The target is a DnaA C-terminal domain-containing protein from Caudoviricetes: MNCQKLKNDFINMKDKTLKEVCDILRKYDMNWEISLSYFVAGLFGVDRADMLSKDRSKDIVYARWFYWYVLREVCKKDYETIAQEVSIDDAIFVTSSIYQGISNMQELISSNSFYRDKWMIVKSMVSLKKPA

The starting binder is a nanobody, numbered sequentially rather than by an antibody scheme: QVQLQESGGGLVQAGGSLRLSCAVSGSSIRLFFQDWYRQAPGKQRELVASLIGPDDPDYADSVKGRFTITRDNAKNTVYLQMNSLKPEDTAVYYCHAHLLDRGSPHKLLDYWGQGTQVTVSS

Folding the sequences together gives this model.
Amino acid sequence: MNCQKLKNDFINMKDKTLKEVCDILRKYDMNWEISLSYFVAGLFGVDRADMLSKDRSKDIVYARWFYWYVLREVCKKDYETIAQEVSIDDAIFVTSSIYQGISNMQELISSNSFYRDKWMIVKSMVSLKKPA
Amino acid sequence: QVQLQESGGGLVQAGGSLRLSCAVSGSSIRLFFQDWYRQAPGKQRELVASLIGPDDPDYADSVKGRFTITRDNAKNTVYLQMNSLKPEDTAVYYCHAHLLDRGSPHKLLDYWGQGTQVTVSS
């Protein structure tokens, strides 16, 4: 773990674009992605393991789509990369499902204050987050 | 006004096939889920098939391999192809949709069809 390097990168975060912030966080992405999945699960009040599974309960599916949306928009991952990274064990997500879920979440964020407010929280946290 | 319309039910002999349709109509909607449920007399309504993405169907164990759910996104219509029908498949089949109605308050809405009867004779 490069904790000192991460702290140095975070000192200058306030002057960076979202893409630059995401690129820095990708550099340390094992811990970042794990933290992000816990954060999103917490925002939606769902079990993280369920969110990462093929569970089809509606609340779980919406949280999963939101997590994928964050991977796309904050970390700038393409749909195939997301499909590969979120497919764990026997829970396989194909690229078309990733695209559809992200598209659905974009619609929800654009039109529904519950999802829009959560997206604003994520953006604010990414912009202001510094190492502990 | 959002409406769900099921069609395609009827009487069929065991081993036969039916295709159910569920069309969602409305002038400003985004459809997230279309599912099929069924309810036999005296039983609780049960999920039969669920389609979340174009390549991600799921089925109750009792119908897996016999039923196929598909969607025509251009028409907001899902189909349930029911093959190798058995008398225990006899039930009222309900379409369910979870959607955003852009003309209503900003929240997700659940819609249920009126149901279509499927009767499988031995």

The site is mostly helical. Target residues V61, Y62, W65 and L108 offer a hydrophobic surface, accompanied by basic K54, R56 and K58 and a largely polar stretch from S96 to N112 that includes acidic E107. All structures and outcomes here are computed predictions, not measurements.

## Mutant 1

What happens with F to W at position 33 in the binder's CDR1, plus R to L at 102 and L to D at 108 in CDR3?

Result: The mutant is predicted to bind worse than the start. Originally, F33 lies against target K58, V61, Y62 and W65, R102 pairs with target E107, and binder L108 touches target Y62. No reliable pose emerges, and added bulk, a lost charge pair or an acid beside a ring could each be responsible.

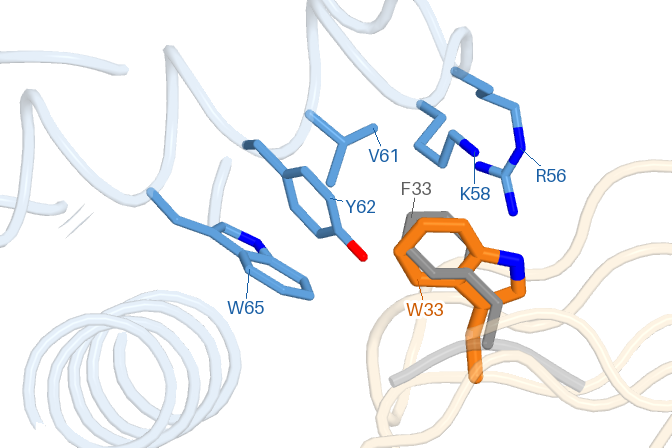
F to W at position 33 is shown near target R56, K58, V61, Y62 and W65, with the old side chain gray, the new one orange and target residues blue. These views use one predicted model apiece and draw its polar contacts as dashes; the description keeps to bonds found in a majority of the models.

## Mutant 2

How do I to A at position 52, D to S at 58 and H to N at 98 fare together?

Result: They are predicted to destabilize the complex, and its geometry is uncertain. In CDR2, I52 covers target R56, V61 and W65, while D58 forms a salt bridge with R56. In CDR3, H98 contacts target K58 and Y62. Alanine offers less surface and serine no charge, but the three effects cannot be separated.

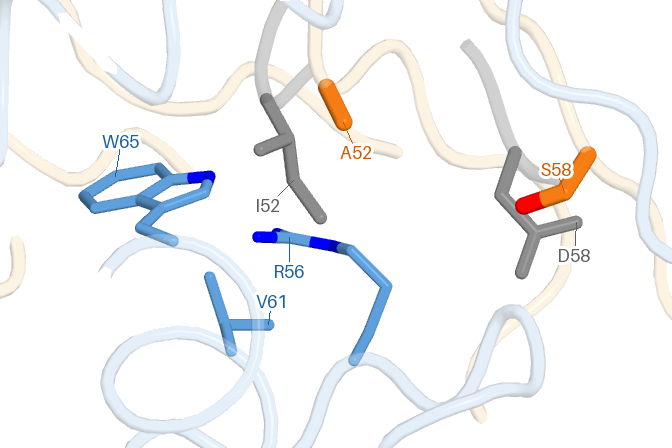
I to A at position 52 and D to S at 58 appear with target R56, V61 and W65.

## Mutant 3

What does D to G at position 35 in CDR1 do?

Result: Predicted binding is worse, so the start remains the best design so far. D35 forms a salt bridge with target K58. The mutant cannot be placed reliably, but losing that charge pair is a plausible cause.

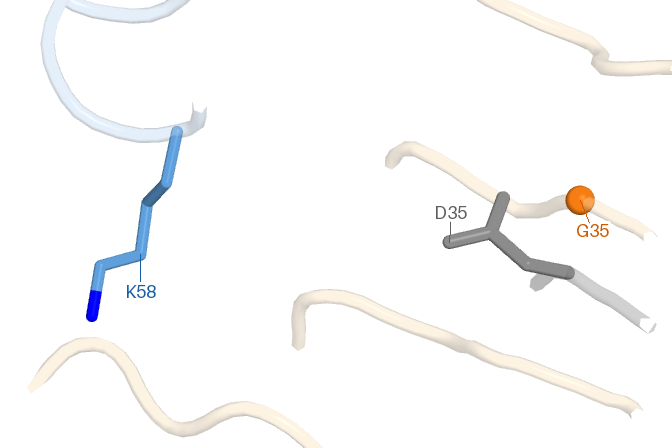
D to G at position 35 is drawn beside target K58.

## Mutant 4

What follows from P to E at position 54 in CDR2?

Result: This mutation is predicted to stabilize the complex greatly and is carried forward. Proline only grazes target S96 and Q100, whereas E54 rests against Q100 and hydrogen-bonds to it through the backbone. Removing the proline ring frees a backbone NH and may let the loop settle. Binder S50 also gains a hydrogen bond to target R56, and binder L100 now meets target E107.

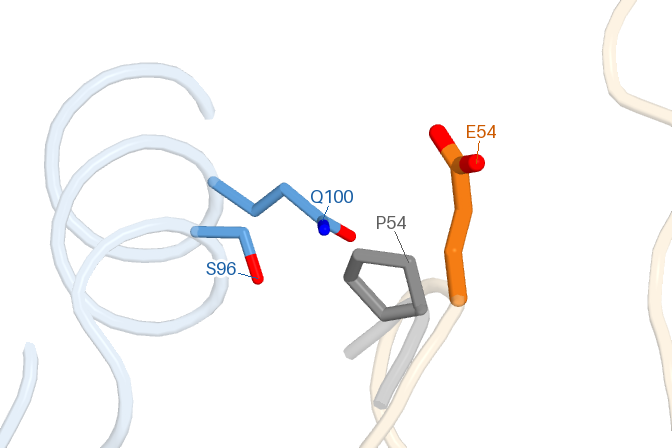
P to E at position 54 is shown with target S96 and Q100.

## Mutant 5

With E54 in place, what about F to N at position 32 in CDR1?

Result: The mutant is predicted to bind far worse than the best design so far. F32 nestles among target Y62, W65, N104 and L108. A small polar amide probably suits these largely hydrophobic surroundings poorly, though no dependable pose shows this.

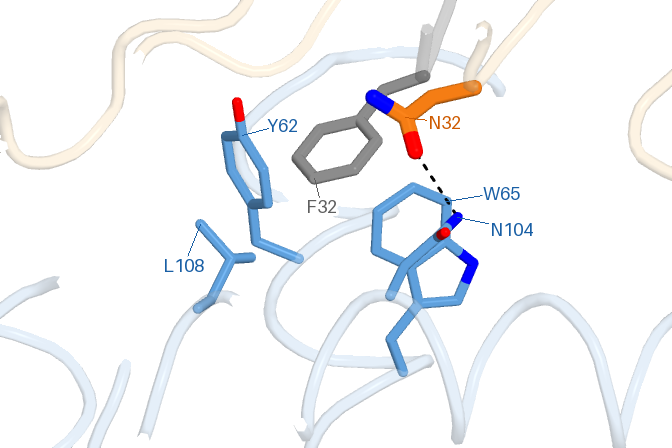
F to N at position 32 appears among target Y62, W65, N104 and L108.

## Mutant 6

What comes of R to F at position 30, F to Y at 32 and H to D at 98?

Result: Strong destabilization is predicted, with no clear binding arrangement. In CDR1, R30 hydrogen-bonds to target N104 and pairs with E107, which a phenyl ring cannot do. Tyrosine adds a hydroxyl at a hydrophobic contact, and aspartate replaces the ring that bonds to target Y62. Any of these may contribute.

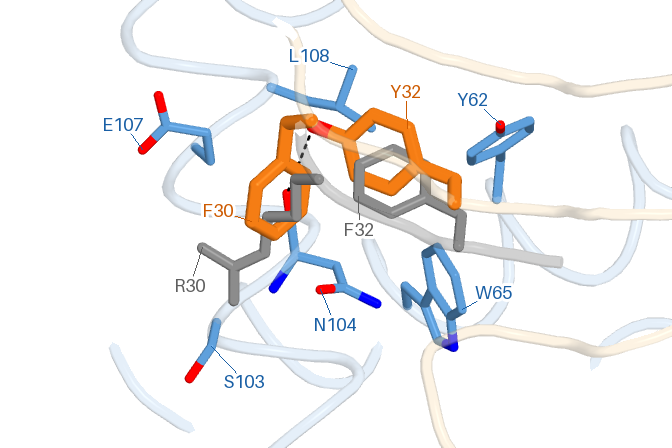
R to F at position 30 and F to Y at 32 are shown with target Y62, W65, S103, N104, E107 and L108.

## Mutant 7

How does H to N at position 98 fare alone?

Result: It is predicted to bind far worse. Like histidine, asparagine touches target K58 and hydrogen-bonds to Y62, so its own contacts do not explain the drop. Binder F33 loses contact with target W65, suggesting an indirect effect.

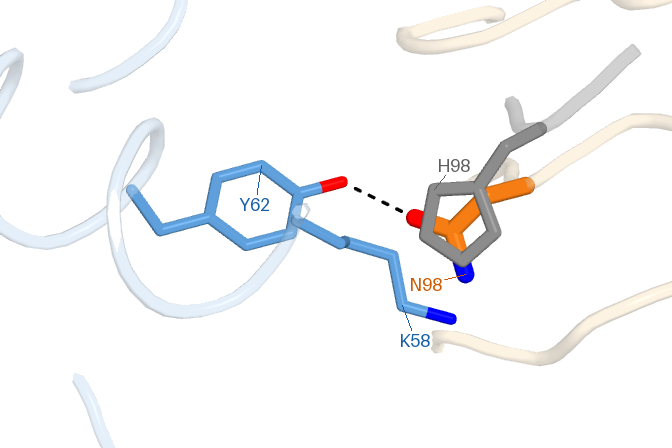
H to N at position 98 is drawn with target K58 and Y62.

## Mutant 8

What about R to H at position 30, with G to E at 53 and D to V at 55 in CDR2?

Result: The set is predicted to destabilize the complex severely and yields no trustworthy pose. Histidine is shorter than R30 and mostly neutral, probably a poorer partner for target E107. Valine's side chain cannot reproduce D55's hydrogen bonds to target S96 and Q100, and glutamate adds bulk where G53 skims Q100. No single cause is isolated.

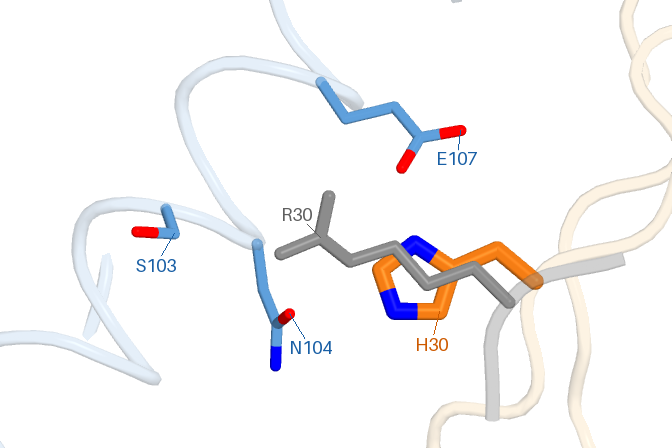
R to H at position 30 appears beside target S103, N104 and E107.

## Mutant 9

What do R to K at position 30, I to S at 52 and P to A at 57 produce?

Result: Far worse binding is predicted, and the new contacts are uncertain. Lysine keeps the charge but lacks the broad guanidinium of R30, which meets target S103, N104 and E107. Serine gives up hydrophobic surface facing target V61 and W65. P57 only brushes target R56 but may shape CDR2.

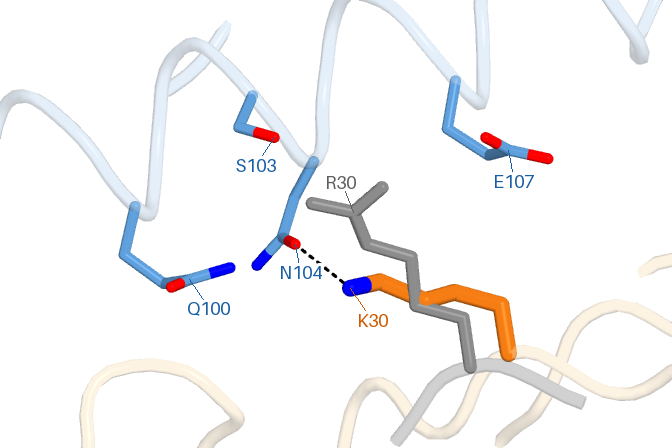
R to K at position 30 is shown with target Q100, S103, N104 and E107.

## Mutant 10

What is the effect of L to V at position 99 in CDR3?

Result: The mutant is predicted to bind worse. Neither residue contacts the target consistently, so the effect is presumably indirect. Binder D110 gains a salt bridge with target K58, but binder F33 again parts from target W65.

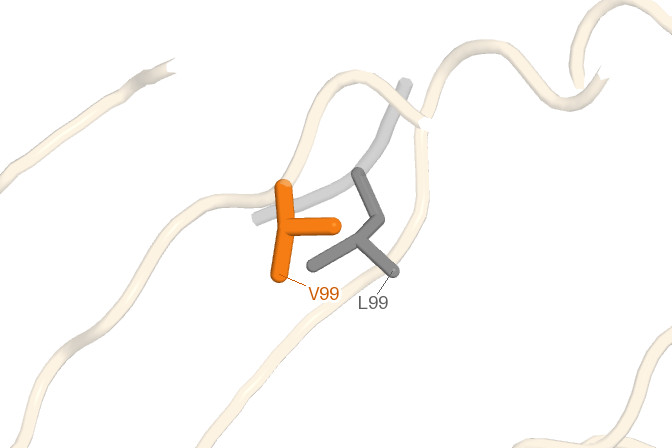
L to V at position 99 is shown with no target residue near enough to draw.

## Mutant 11

And L to K at position 100, next along CDR3?

Result: This is predicted to destabilize the complex greatly. Binder L100 lies against target E107, yet offering that acid a positive partner gives no convincing pose. The position may need nonpolar packing more than charge.

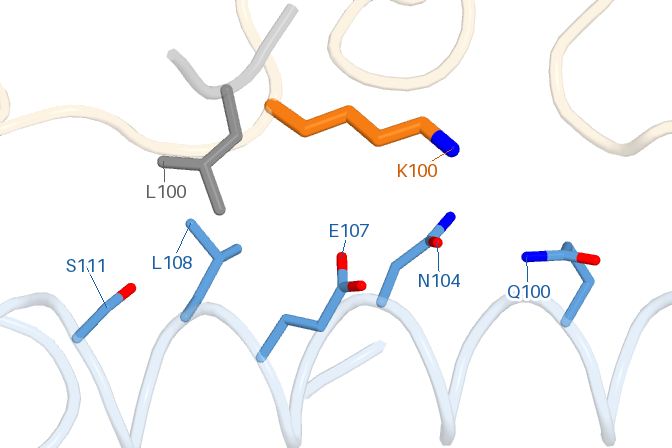
L to K at position 100 appears with target Q100, N104, E107, L108 and S111.

## Mutant 12

What happens with F to L at position 32, plus H to G at 106 and L to V at 109 in CDR3?

Result: The mutant is predicted to bind better, and all three mutations join E54 in the best design so far. L32 keeps contact with target Y62, W65 and N104 but releases target L108, which binder L100 now reaches. H106 by this stage only brushes target S111, whereas the G106 backbone hydrogen-bonds to the S111 backbone and to target N112, perhaps because glycine allows a closer approach. Position 109 makes no lasting contact either way. The gain cannot be assigned to one mutation.

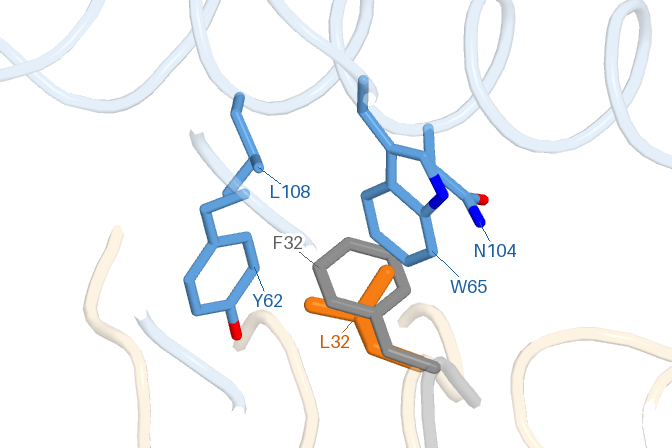
F to L at position 32 is drawn among target Y62, W65, N104 and L108.

## Mutant 13

How does this design respond to I to E at position 52?

Result: It is predicted to bind far worse, with no reliable placement. Although target R56 could pair with an acid, I52 also covers target V61 and W65, where burying a charge is probably costly.

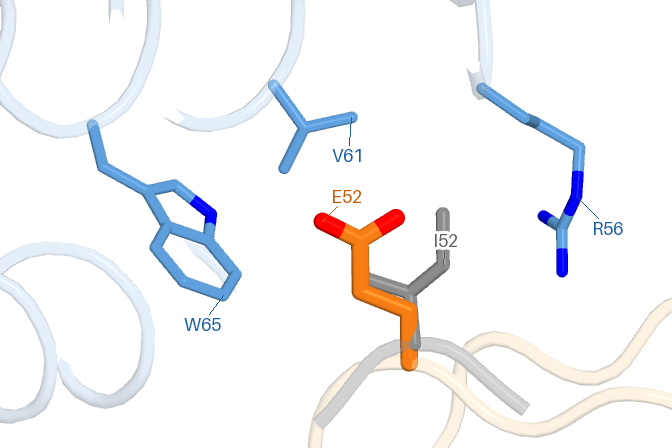
I to E at position 52 is laid onto the earlier design's pose, beside target R56, V61 and W65.

## Mutant 14

What follows from R to Y at position 30, E to H at 54 and D to E at 58?

Result: Together they are predicted to destabilize the complex. Y30 still hydrogen-bonds to target N104 but loses the S103 contact and E107 salt bridge. H54 hydrogen-bonds to target Q100 without E54's packing, and binder D55 loses its bond to Q100. These losses apparently outweigh a new salt bridge from E58 to target R56 and a contact from binder L100 to target S111.

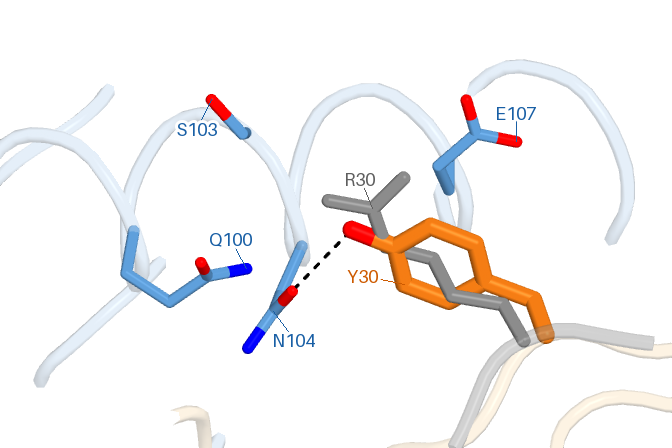
R to Y at position 30 is shown with target Q100, S103, N104 and E107.

## Mutant 15

What about S to N at position 50 and G to F at 53 in CDR2, with R to Q at 102?

Result: Predicted binding is far worse. N50 preserves the hydrogen bond to target R56, while Q102 trades a salt bridge with target E107 for a hydrogen bond. F53 presses on target Q100, possibly explaining why binder E54 and D55 lose their bonds to it. Binder R30 gains a hydrogen bond to target S103, but F33 loses target W65. Individual contributions remain unresolved.

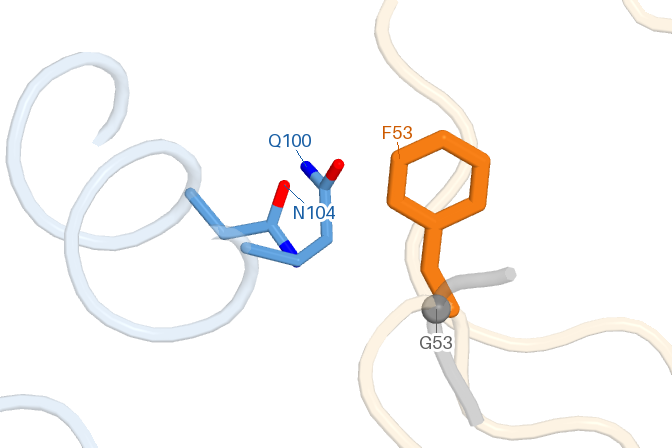
G to F at position 53 appears beside target Q100 and N104.

## What does this target want?

The best design overall is mutant 12: QVQLQESGGGLVQAGGSLRLSCAVSGSSIRLLFQDWYRQAPGKQRELVASLIGEDDPDYADSVKGRFTITRDNAKNTVYLQMNSLKPEDTAVYYCHAHLLDRGSPGKLVDYWGQGTQVTVSS

It carries P to E at position 54, F to L at 32, H to G at 106 and L to V at 109. It is predicted to bind far better than the start, with moderate confidence in the modelled interface.

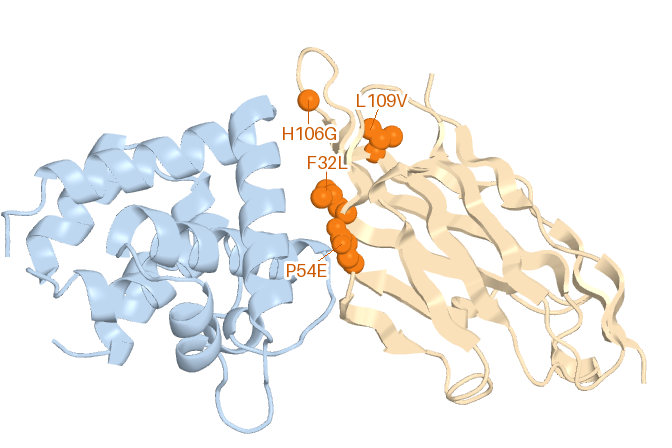
The whole final complex shows the target in pale blue, the binder in pale orange and side chains that differ from the start as orange spheres.

The predictions favor hydrophobic binder residues at 32, 33, 52 and 108 over the target's V61, Y62 and W65 surface, supported by histidine at 98 and leucine at 100. Around these, they favor R30 and R102 facing target E107, and D56 facing target R56. Binder E54 and D55 engage target Q100, with E54 the clearest single gain, while G106, tested only in combination, offers its backbone to target S111 and N112.

The predictions argue against asparagine at 32 or 98, glutamate at 52, lysine at 100, glycine at 35 and valine at 99. Every mutant replacing R30 or R102 also fares worse, though always alongside other mutations. Preserving existing packing, notably binder F33 against target W65, appears more valuable than adding a charge pair at its expense.